# Substitutions in an antibody Fv against the Hse1 VHS domain

The target was the VHS domain of the class E vacuolar protein-sorting machinery protein Hse1 from Aspergillus clavatus.

Target sequence: ATDENLTSENWEYILDVCDKVAAEESGAKDAVAAMIKRLAHRNANVQLYTLELANALAQNCGPKIHRELASRSFTDALLRLANDRNTHQQVKSKILERMHDWTRMFSSNPDFGIMEQAYMKLKTQNPNLQ

Starting Fv, numbered sequentially along each chain: VH: EVQLVQSGAEVKKPGASVKVSCKASGYTFTKYFIHWVRQAPGQGLEWIGYIYPGSGRTTYARKFQGRVTMTADTSTSTVYMELSSLRSEDTAVYYCARGLESNPWALVYWGQGTLVTVSS VL: DVQVTQSPSSLSASVGDRVTITCRSSQSPLQFMGVSKLSWYLHKPGKAPQLLIYEASTRASGVPDRFSGSGSGTDFTLTISSLQPEDFATYYCQQSGLFSITFGQGTKVEIK

Backbone model:
Amino acid sequence: ATDENLTSENWEYILDVCDKVAAEESGAKDAVAAMIKRLAHRNANVQLYTLELANALAQNCGPKIHRELASRSFTDALLRLANDRNTHQQVKSKILERMHDWTRMFSSNPDFGIMEQAYMKLKTQNPNLQ
Amino acid sequence: EVQLVQSGAEVKKPGASVKVSCKASGYTFTKYFIHWVRQAPGQGLEWIGYIYPGSGRTTYARKFQGRVTMTADTSTSTVYMELSSLRSEDTAVYYCARGLESNPWALVYWGQGTLVTVSS
Amino acid sequence: DVQVTQSPSSLSASVGDRVTITCRSSQSPLQFMGVSKLSWYLHKPGKAPQLLIYEASTRASGVPDRFSGSGSGTDFTLTISSLQPEDFATYYCQQSGLFSITFGQGTKVEIK
């Protein structure tokens, strides 16, 4: 069975990452690069946790992380994962959910429009995905 | 059994400091956040901040930044909350609380409360 | 700063009544793995607060099933389906972000 809950220790780590995103010039870029590598991991639970970590950072860690999530490298990684036949259906559904959320979250900033473009591409390529 | 046992009531004068202790037992002290919450007479609950004893990370509500310090002593499994420059409006019952394992903000375990009275 | 407003501030009701308390937050609570980090507490004078509901709709251990929570986004509801004499208390919602907790101002429920 998958364990979808974080422990308090995991939450403490997430807080540390958010502090680094705020404090360091390369912090957001480094965090997103690490998340892209983890999305390539074959384990579905690693992929799910990575998507939820990205969302937690997006909700709580300010605009520096938004710019890096709204990047070609991150959105391409999401589309690649969603279109891979071997990707677990639960992961594909999570990608759809999170890209929808991020499209809405970023909608007031035209510099972040690549997320909406990627979301629409995902829906066109995967019309039955829920 | 998880227990949080707090130090006894305190009476302080304006301008002084108070340090309240919260001794934890029944779980791995360093792996859970401890929060401090207060309630002044006739008022609602007010969050002060949290500490993660494993790393010493603290976060304080904006209202208390500059006046509150939280520390942890892992050898005694005890958290301390110190509030300085006390005023009469700091009179309240102060609680320590611990969250659920998977949700550190859902405060399921509470200390018994410590009354701090600030009067001249 | 996040503002959390409960409605009503107080109410009187009879045993057996259905009671509904709403919580509106100026900012959505942290959402993770499909759940919002929004909690409800019961508080009686002289006692520590008691967690009733967490993650918007999950009852804490030992909480009777007459208590239920619902809502999403910025609007949340606590419902007591059939009020009991022991339910006289003040109820608080709690919005959570990574770096902050904000309690609502409270709703005092008085039993007629």
């Amino acid at each position: 069975a998958t364990d979808e809950n974080l422990t308090s220790e995991n939450w403490e780590y997430i807080l540390d990452v958010c502090d680094k995103v705020a404090a360091e010039e390369s912090g957001a870029k480094d965090a997103v690069a690490a998340m892209i590598k983890r999305l390539a991991h074959r384990n579905a639970n690693v992929q799910l946790y990575t998507l939820e970590l990205a969302n937690a950072l997006a909700q709580n860690c300010g605009p520096k992380i938004h710019r890096e999530l709204a990047s070609r490298s991150f959105t391409d990684a999401l589309l690649r994962l969603a279109n891979d036949r071997n990707t677990h259906q639960q992961v594909k559904s999570k990608i759809l959910e999170r890209m929808h959320d991020w499209t809405r979250m970023f909608s007031s900033n035209p510099d972040f429009g690549i997320m909406e473009q990627a979301y629409m591409k995902l829906k066109t390529q995967n019309p039955n995905l829920q | 059994e998880v227990q949080l046992v707090q130090s006894g009531a305190e009476v302080k004068k304006p301008g002084a400091s108070v340090k309240v202790s919260c001794k934890a037992s029944g779980y791995t002290f360093t792996k859970y956040f401890i929060h401090w919450v207060r309630q002044a007479p006739g008022q609602g609950l007010e969050w002060i901040g949290y500490i993660y004893p494993g790393s010493g990370r603290t976060t304080y509500a904006r209202k208390f930044q500059g006046r509150v310090t939280m520390t942890a002593d892992t050898s005694t499994s005890t958290v301390y909350m110190e509030l300085s420059s006390l005023r009469s409006e700091d009179t309240a019952v102060y609680y320590c609380a611990r969250g659920l394992e998977s949700n550190p903000w859902a405060l399921v375990y509470w200390g018994q409360g410590t009354l701090v009275t600030v009067s001249s | 700063d996040v503002q959390v407003t409960q409605s009503p501030s107080s109410l009187s009701a009879s045993v057996g009544d259905r009671v509904t308390i709403t919580c509106r937050s100026s900012q959505s609570p942290l959402q993770f793995m499909g759940v919002s980090k929004l909690s409800w507490y019961l508080h009686k004078p002289g006692k520590a607060p008691q967690l009733l509901i967490y993650e918007a709709s999950t009852r804490a251990s030992g909480v009777p099933d007459r208590f239920s929570g619902s809502g999403s986004g910025t609007d949340f509801t606590l419902t007591i389906s059939s009020l009991q004499p022991e339910d006289f208390a003040t109820y608080y919602c709690q919005q959570s972000g990574l770096f902050s907790i904000t309690f609502g101002q409270g709703t005092k429920v008085e039993i007629k």

All structures and binding outcomes described here were computed, and none was measured.

## Step 1. Heavy-chain Y32R/E101Y and light-chain M33F

The predicted affinity conferred by these substitutions roughly equalled that of the starting Fv, which remained the template. Heavy-chain Tyr101 added contacts with target Thr7 and Glu9, and light-chain Phe33 reached target Asp3, Leu48 and Tyr49. Heavy-chain position 32 only grazed the target, before and after. Together, the extra contacts brought no net benefit.

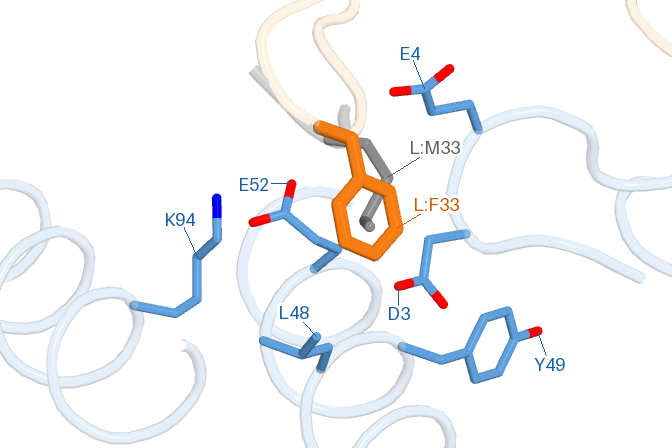
Light-chain M33F near target Asp3, Glu4, Leu48, Tyr49 and Glu52, with the old side chain gray, the new one orange and target residues blue. Each close-up shows one of several predicted models, with close polar atoms joined by dashes; the description keeps to bonds found in a majority of the models.

## Step 2. Heavy-chain E101Y

The E101Y variant was predicted to bind slightly more strongly and became the template. This CDR-H3 position kept its backbone hydrogen bonds to target Ser8, while the tyrosine lay against Thr7 and Ser8 and hydrogen-bonded to Glu9. A neutral hydrogen-bond donor probably suited this acidic neighborhood better than a carboxylate.

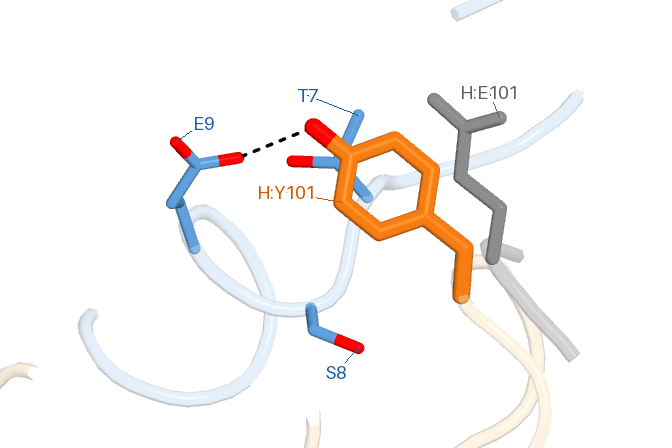
Heavy-chain E101Y with target Thr7, Ser8 and Glu9.

## Step 3. Heavy-chain K31H

The modelled complex with the K31H variant was less tight than the template's. Lys31, in CDR-H1, had formed a salt bridge with target Glu9. Histidine, shorter and mostly uncharged, made no lasting contact, so the missing charge pair was a likely cause.

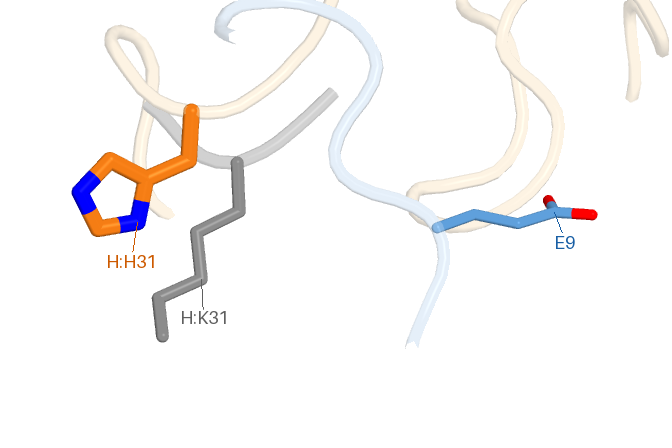
Heavy-chain K31H with target Glu9.

## Step 4. Heavy-chain P104M and light-chain S28Y/F99L

The computed affinity with these substitutions slightly exceeded the template's, and all three were carried forward. Heavy-chain Met104 kept proline's contact with target Trp11 and also reached Leu15. Light-chain Leu99 only brushed target Leu15 and Cys18, where phenylalanine had packed, and light-chain Tyr28 stayed peripheral. The gain could not be assigned to any one change.

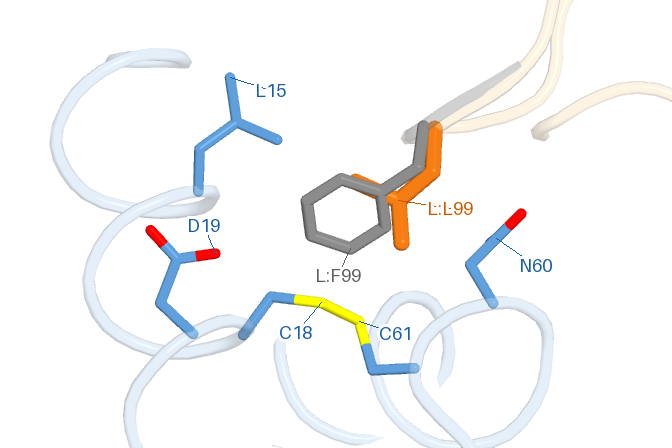
Light-chain F99L near target Leu15, Cys18 and Asn60.

## Step 5. Heavy-chain S55I/M104P/W105F

This variant was expected to bind about as strongly as the template and was not kept. Ile55 rested against target Glu12, the restored Pro104 gave up target Leu15, and Phe105 met target Trp11 as tryptophan had. Small gains and losses may have cancelled.

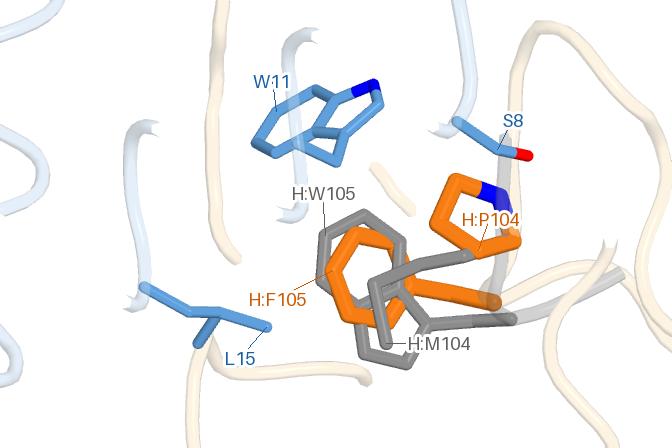
Heavy-chain M104P/W105F with target Ser8, Trp11 and Leu15.

## Step 6. Heavy-chain S55T

The S55T complex was predicted to be about as tight, leaving the template unchanged. In this template Ser55, in CDR-H2, only skimmed target Glu12, so little was apparently lost when threonine made no persistent contact.

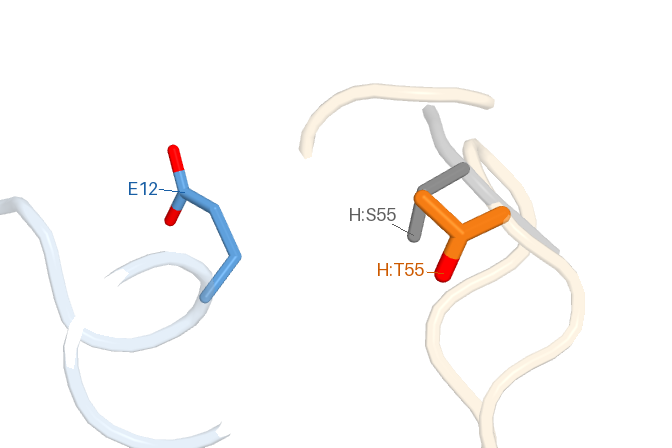
Heavy-chain S55T with target Glu12.

## Step 7. Heavy-chain Y52R and light-chain Y28S/L99F

The predicted affinity of this combination trailed the template's. Heavy-chain Tyr52 had packed against target Glu12, whereas arginine formed salt bridges with Glu12 and Asp16. Light-chain Phe99 regained its packing on target Leu15 and Cys18, and light-chain Ser28 was out of contact. However, the pose shifted and heavy-chain Phe33 lost target Trp11. That rearrangement may have outweighed the new salt bridges, although no single substitution could be blamed.

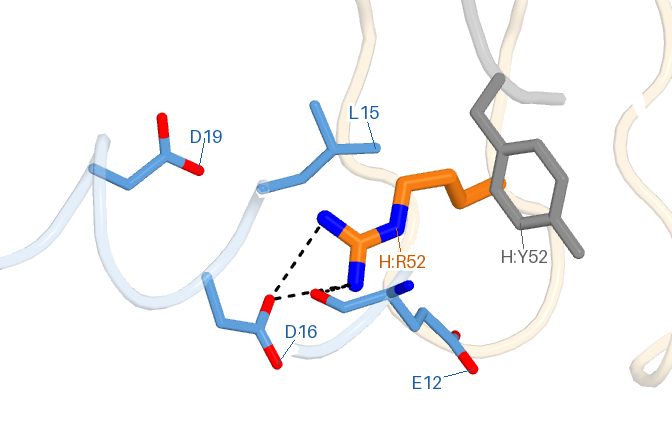
Heavy-chain Y52R with target Glu12, Leu15, Asp16 and Asp19.

## Step 8. Heavy-chain W105F

The W105F variant bound about as strongly in the model, and the template kept Trp105. Either ring packed against target Trp11, suggesting that this CDR-H3 contact did not require the larger indole.

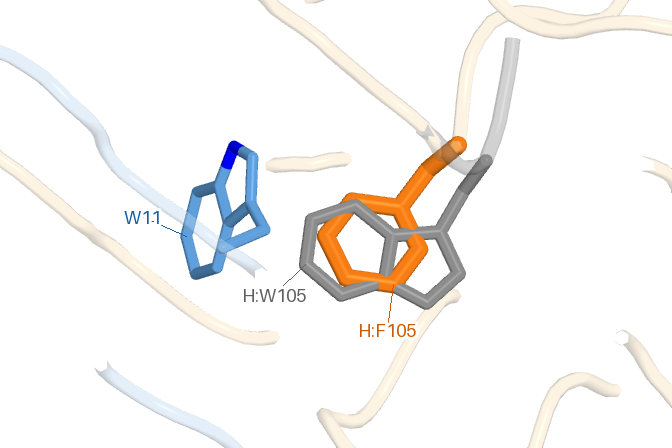
Heavy-chain W105F with target Trp11.

## Step 9. Heavy-chain F33R/M104G and light-chain L99F

The complex with this variant was computed to be far less tight than the template's. The Fv could not be placed reliably, so its new contacts were unknown. Heavy-chain Phe33 and Met104 had both covered target Trp11 and Leu15. A charged residue and a glycine plausibly stripped that nonpolar cover, though the three changes were not separated.

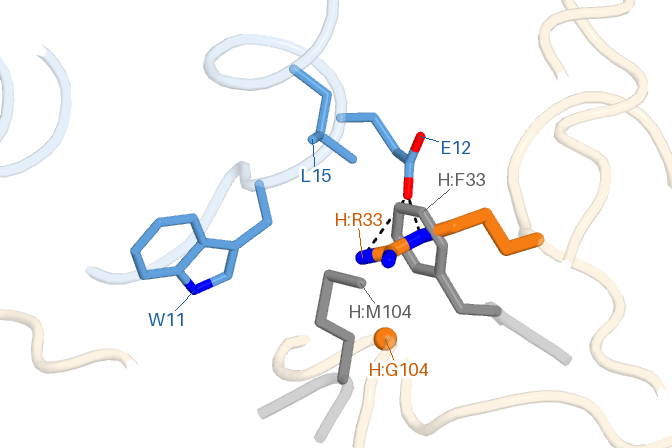
Heavy-chain F33R/M104G with target Trp11, Glu12 and Leu15.

## Step 10. Light-chain F32Y

The predicted affinity conferred by F32Y fell far below the template's. Phe32, in CDR-L1, had nestled among target Glu9, Trp11, Ile14, Tyr49, Glu52 and Ala56. Tyrosine touched Leu6, Trp11 and Glu52, just as phenylalanine had in the starting Fv, so contacts alone hardly explained the size of the loss. The added hydroxyl may have been costly to bury.

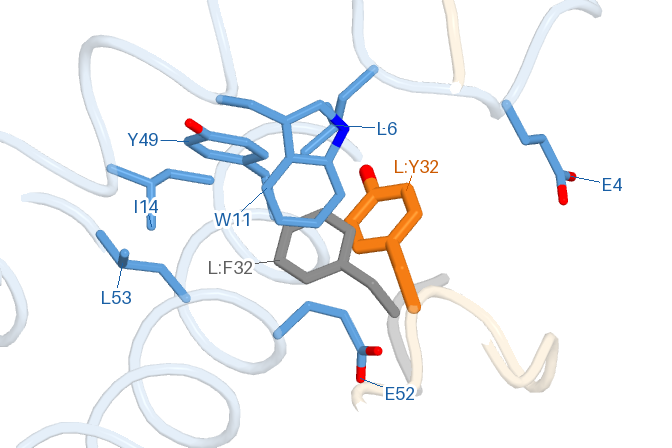
Light-chain F32Y among target Leu6, Trp11, Ile14, Tyr49 and Glu52.

## Step 11. Light-chain L99Y

The L99Y variant was predicted to bind far less strongly. This CDR-L3 tyrosine pressed on target Leu15 and Asn60, which leucine had only grazed. Meanwhile, heavy-chain Tyr50 and Met104 lost target Leu15, and heavy-chain Phe33 lost target Trp11. Since earlier templates had tolerated phenylalanine here, the hydroxyl was a likelier source of disruption than the ring.

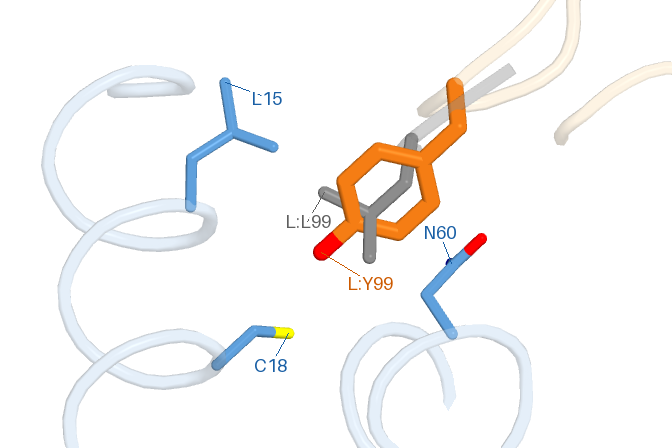
Light-chain L99Y with target Leu15, Cys18 and Asn60.

## Step 12. Heavy-chain F33N

The modelled F33N complex was looser than the template's. Phe33, in CDR-H1, had spanned Trp11, Glu12 and Leu15 on a target helix, whereas asparagine held no stable contact. A small polar amide apparently could not replace the ring's broad nonpolar face.

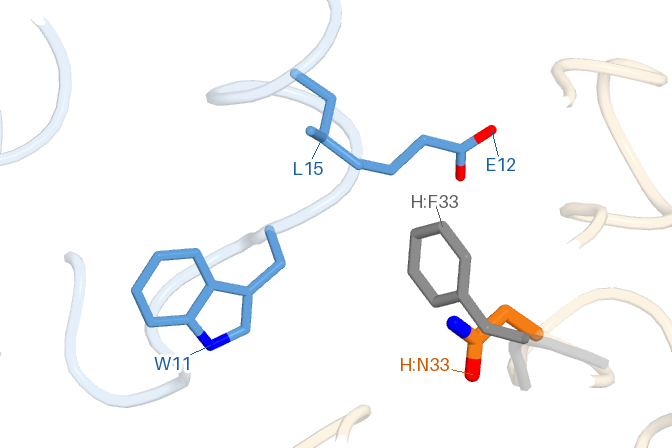
Heavy-chain F33N with target Trp11, Glu12 and Leu15.

## Step 13. Light-chain L30M/K37W/L98S

The computed affinity with these substitutions lagged far behind the template's, and no trustworthy pose emerged. Leu30 had contacted target Trp11 and Ala56, and Lys37 had paired with target Glu9. Leu98 had lain against target Trp11, Ile14, Leu15, Cys18 and Asn60. Shrinking that central leucine to serine was a plausible cause, but either other substitution could have contributed.

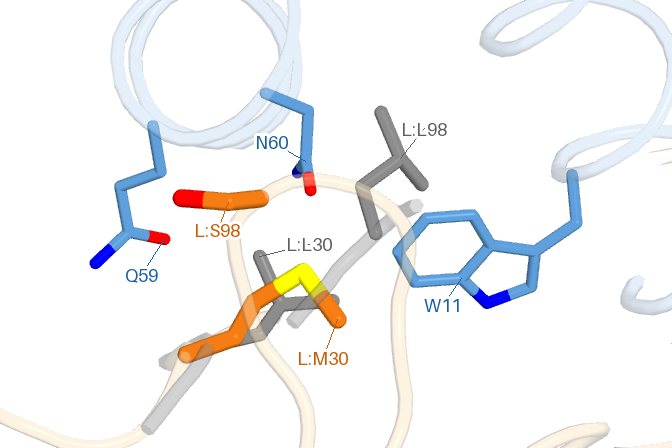
Light-chain L30M/L98S with target Trp11, Gln59 and Asn60, the old binder overlaid on the new pose.

## Step 14. Heavy-chain R57F

The R57F variant was expected to bind less strongly. Arg57, in CDR-H2, had both packed against target Leu15 and formed a salt bridge with Asp19. Phenylalanine touched both residues but could not pair with the carboxylate, suggesting that the charge mattered.

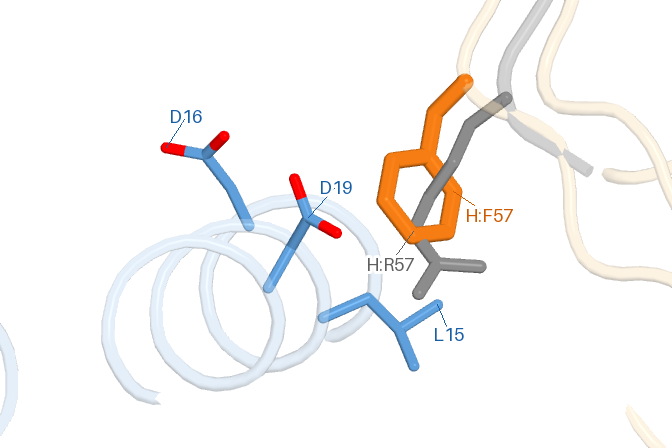
Heavy-chain R57F with target Leu15, Asp16 and Asp19.

## Step 15. Heavy-chain N103D

The N103D complex was predicted to be tighter, and this variant became the template. Asn103 had scarcely touched target Trp11, and aspartate made no consistent contact, so direct interactions did not explain the gain. Elsewhere, heavy-chain Phe33 and Tyr52 regained target Ser8, with Tyr52 also reaching target Glu9, while light-chain Phe32 lost target Glu9 and Ile14. Aspartate may have acted through the conformation of CDR-H3.

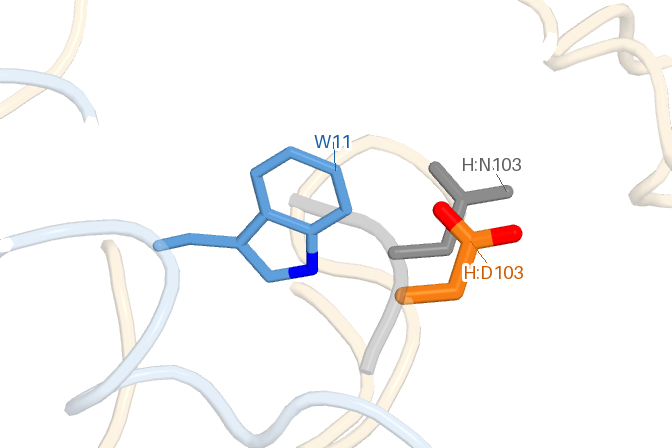
Heavy-chain N103D with target Trp11.

## Step 16. Heavy-chain S55N

The predicted affinity conferred by S55N about matched the template's, and serine stayed. In this template Ser55 hydrogen-bonded to target Glu12. Asparagine did the same, apparently with no added benefit.

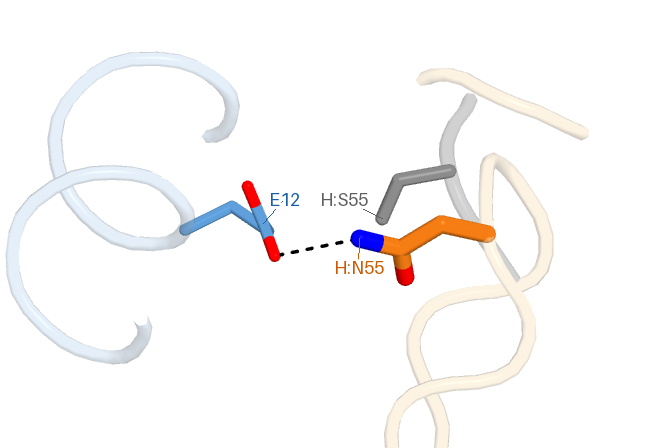
Heavy-chain S55N with target Glu12.

## Step 17. Heavy-chain K31D

The K31D variant was computed to bind less strongly. Lysine had lain against target Glu9, but aspartate made no lasting contact, and heavy-chain Phe33 and Tyr52 lost target Ser8. Repulsion between the new carboxylate and Glu9 may have contributed.

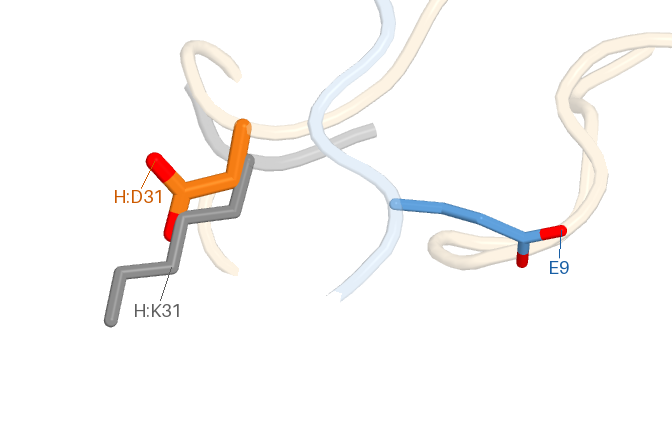
Heavy-chain K31D with target Glu9.

## Step 18. Heavy-chain K31H

The modelled K31H complex, this time in the Asp103 background, was slightly less tight than the template's. Histidine gave up target Glu9 and only brushed Ser8. As in steps 3 and 17, lysine's reach and charge seemed better suited to this site.

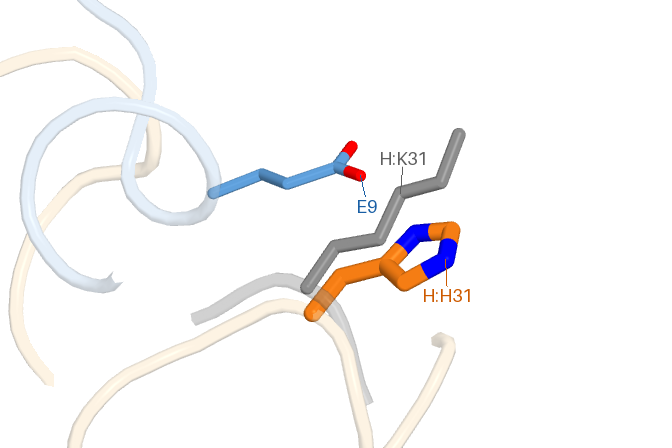
Heavy-chain K31H beside target Glu9.

## The final design

The best design was the template from step 15, carrying heavy-chain E101Y/N103D/P104M and light-chain S28Y/F99L. It was predicted to bind far more strongly than the starting Fv, and its interface was modelled with confidence.

Final Fv: VH: EVQLVQSGAEVKKPGASVKVSCKASGYTFTKYFIHWVRQAPGQGLEWIGYIYPGSGRTTYARKFQGRVTMTADTSTSTVYMELSSLRSEDTAVYYCARGLYSDMWALVYWGQGTLVTVSS VL: DVQVTQSPSSLSASVGDRVTITCRSSQYPLQFMGVSKLSWYLHKPGKAPQLLIYEASTRASGVPDRFSGSGSGTDFTLTISSLQPEDFATYYCQQSGLLSITFGQGTKVEIK

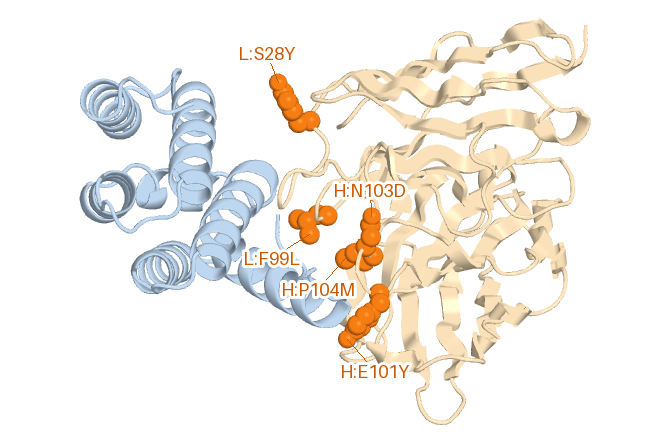
The final complex, with the target pale blue, the Fv pale orange and side chains that differ from the start as orange spheres.

## What the predictions favored

The predictions favored nonpolar cover over target Trp11, Leu15 and their neighbors, supplied by heavy-chain Phe33, Tyr50, Met104 and Trp105 and light-chain Leu30, Phe32 and Leu98. Single substitutions supported both phenylalanines most directly, while heavy-chain position 105 accepted either aromatic residue tried.

Around this core, the target's acidic residues were best met by positive charges and hydrogen-bond donors: heavy-chain Lys31 and Tyr101 at target Glu9, and heavy-chain Arg57 at target Asp19. Heavy-chain position 55 tolerated serine, threonine or asparagine. Aspartate was favored at heavy-chain position 103 despite making no lasting contact.

The predictions argued against tyrosine at light-chain positions 32 and 99, a small polar residue at heavy-chain position 33, and loss of the positive side chains at heavy-chain positions 31 and 57. Combinations that traded core hydrophobic residues for polar ones fared very poorly, and added contacts alone were no guarantee of higher predicted affinity.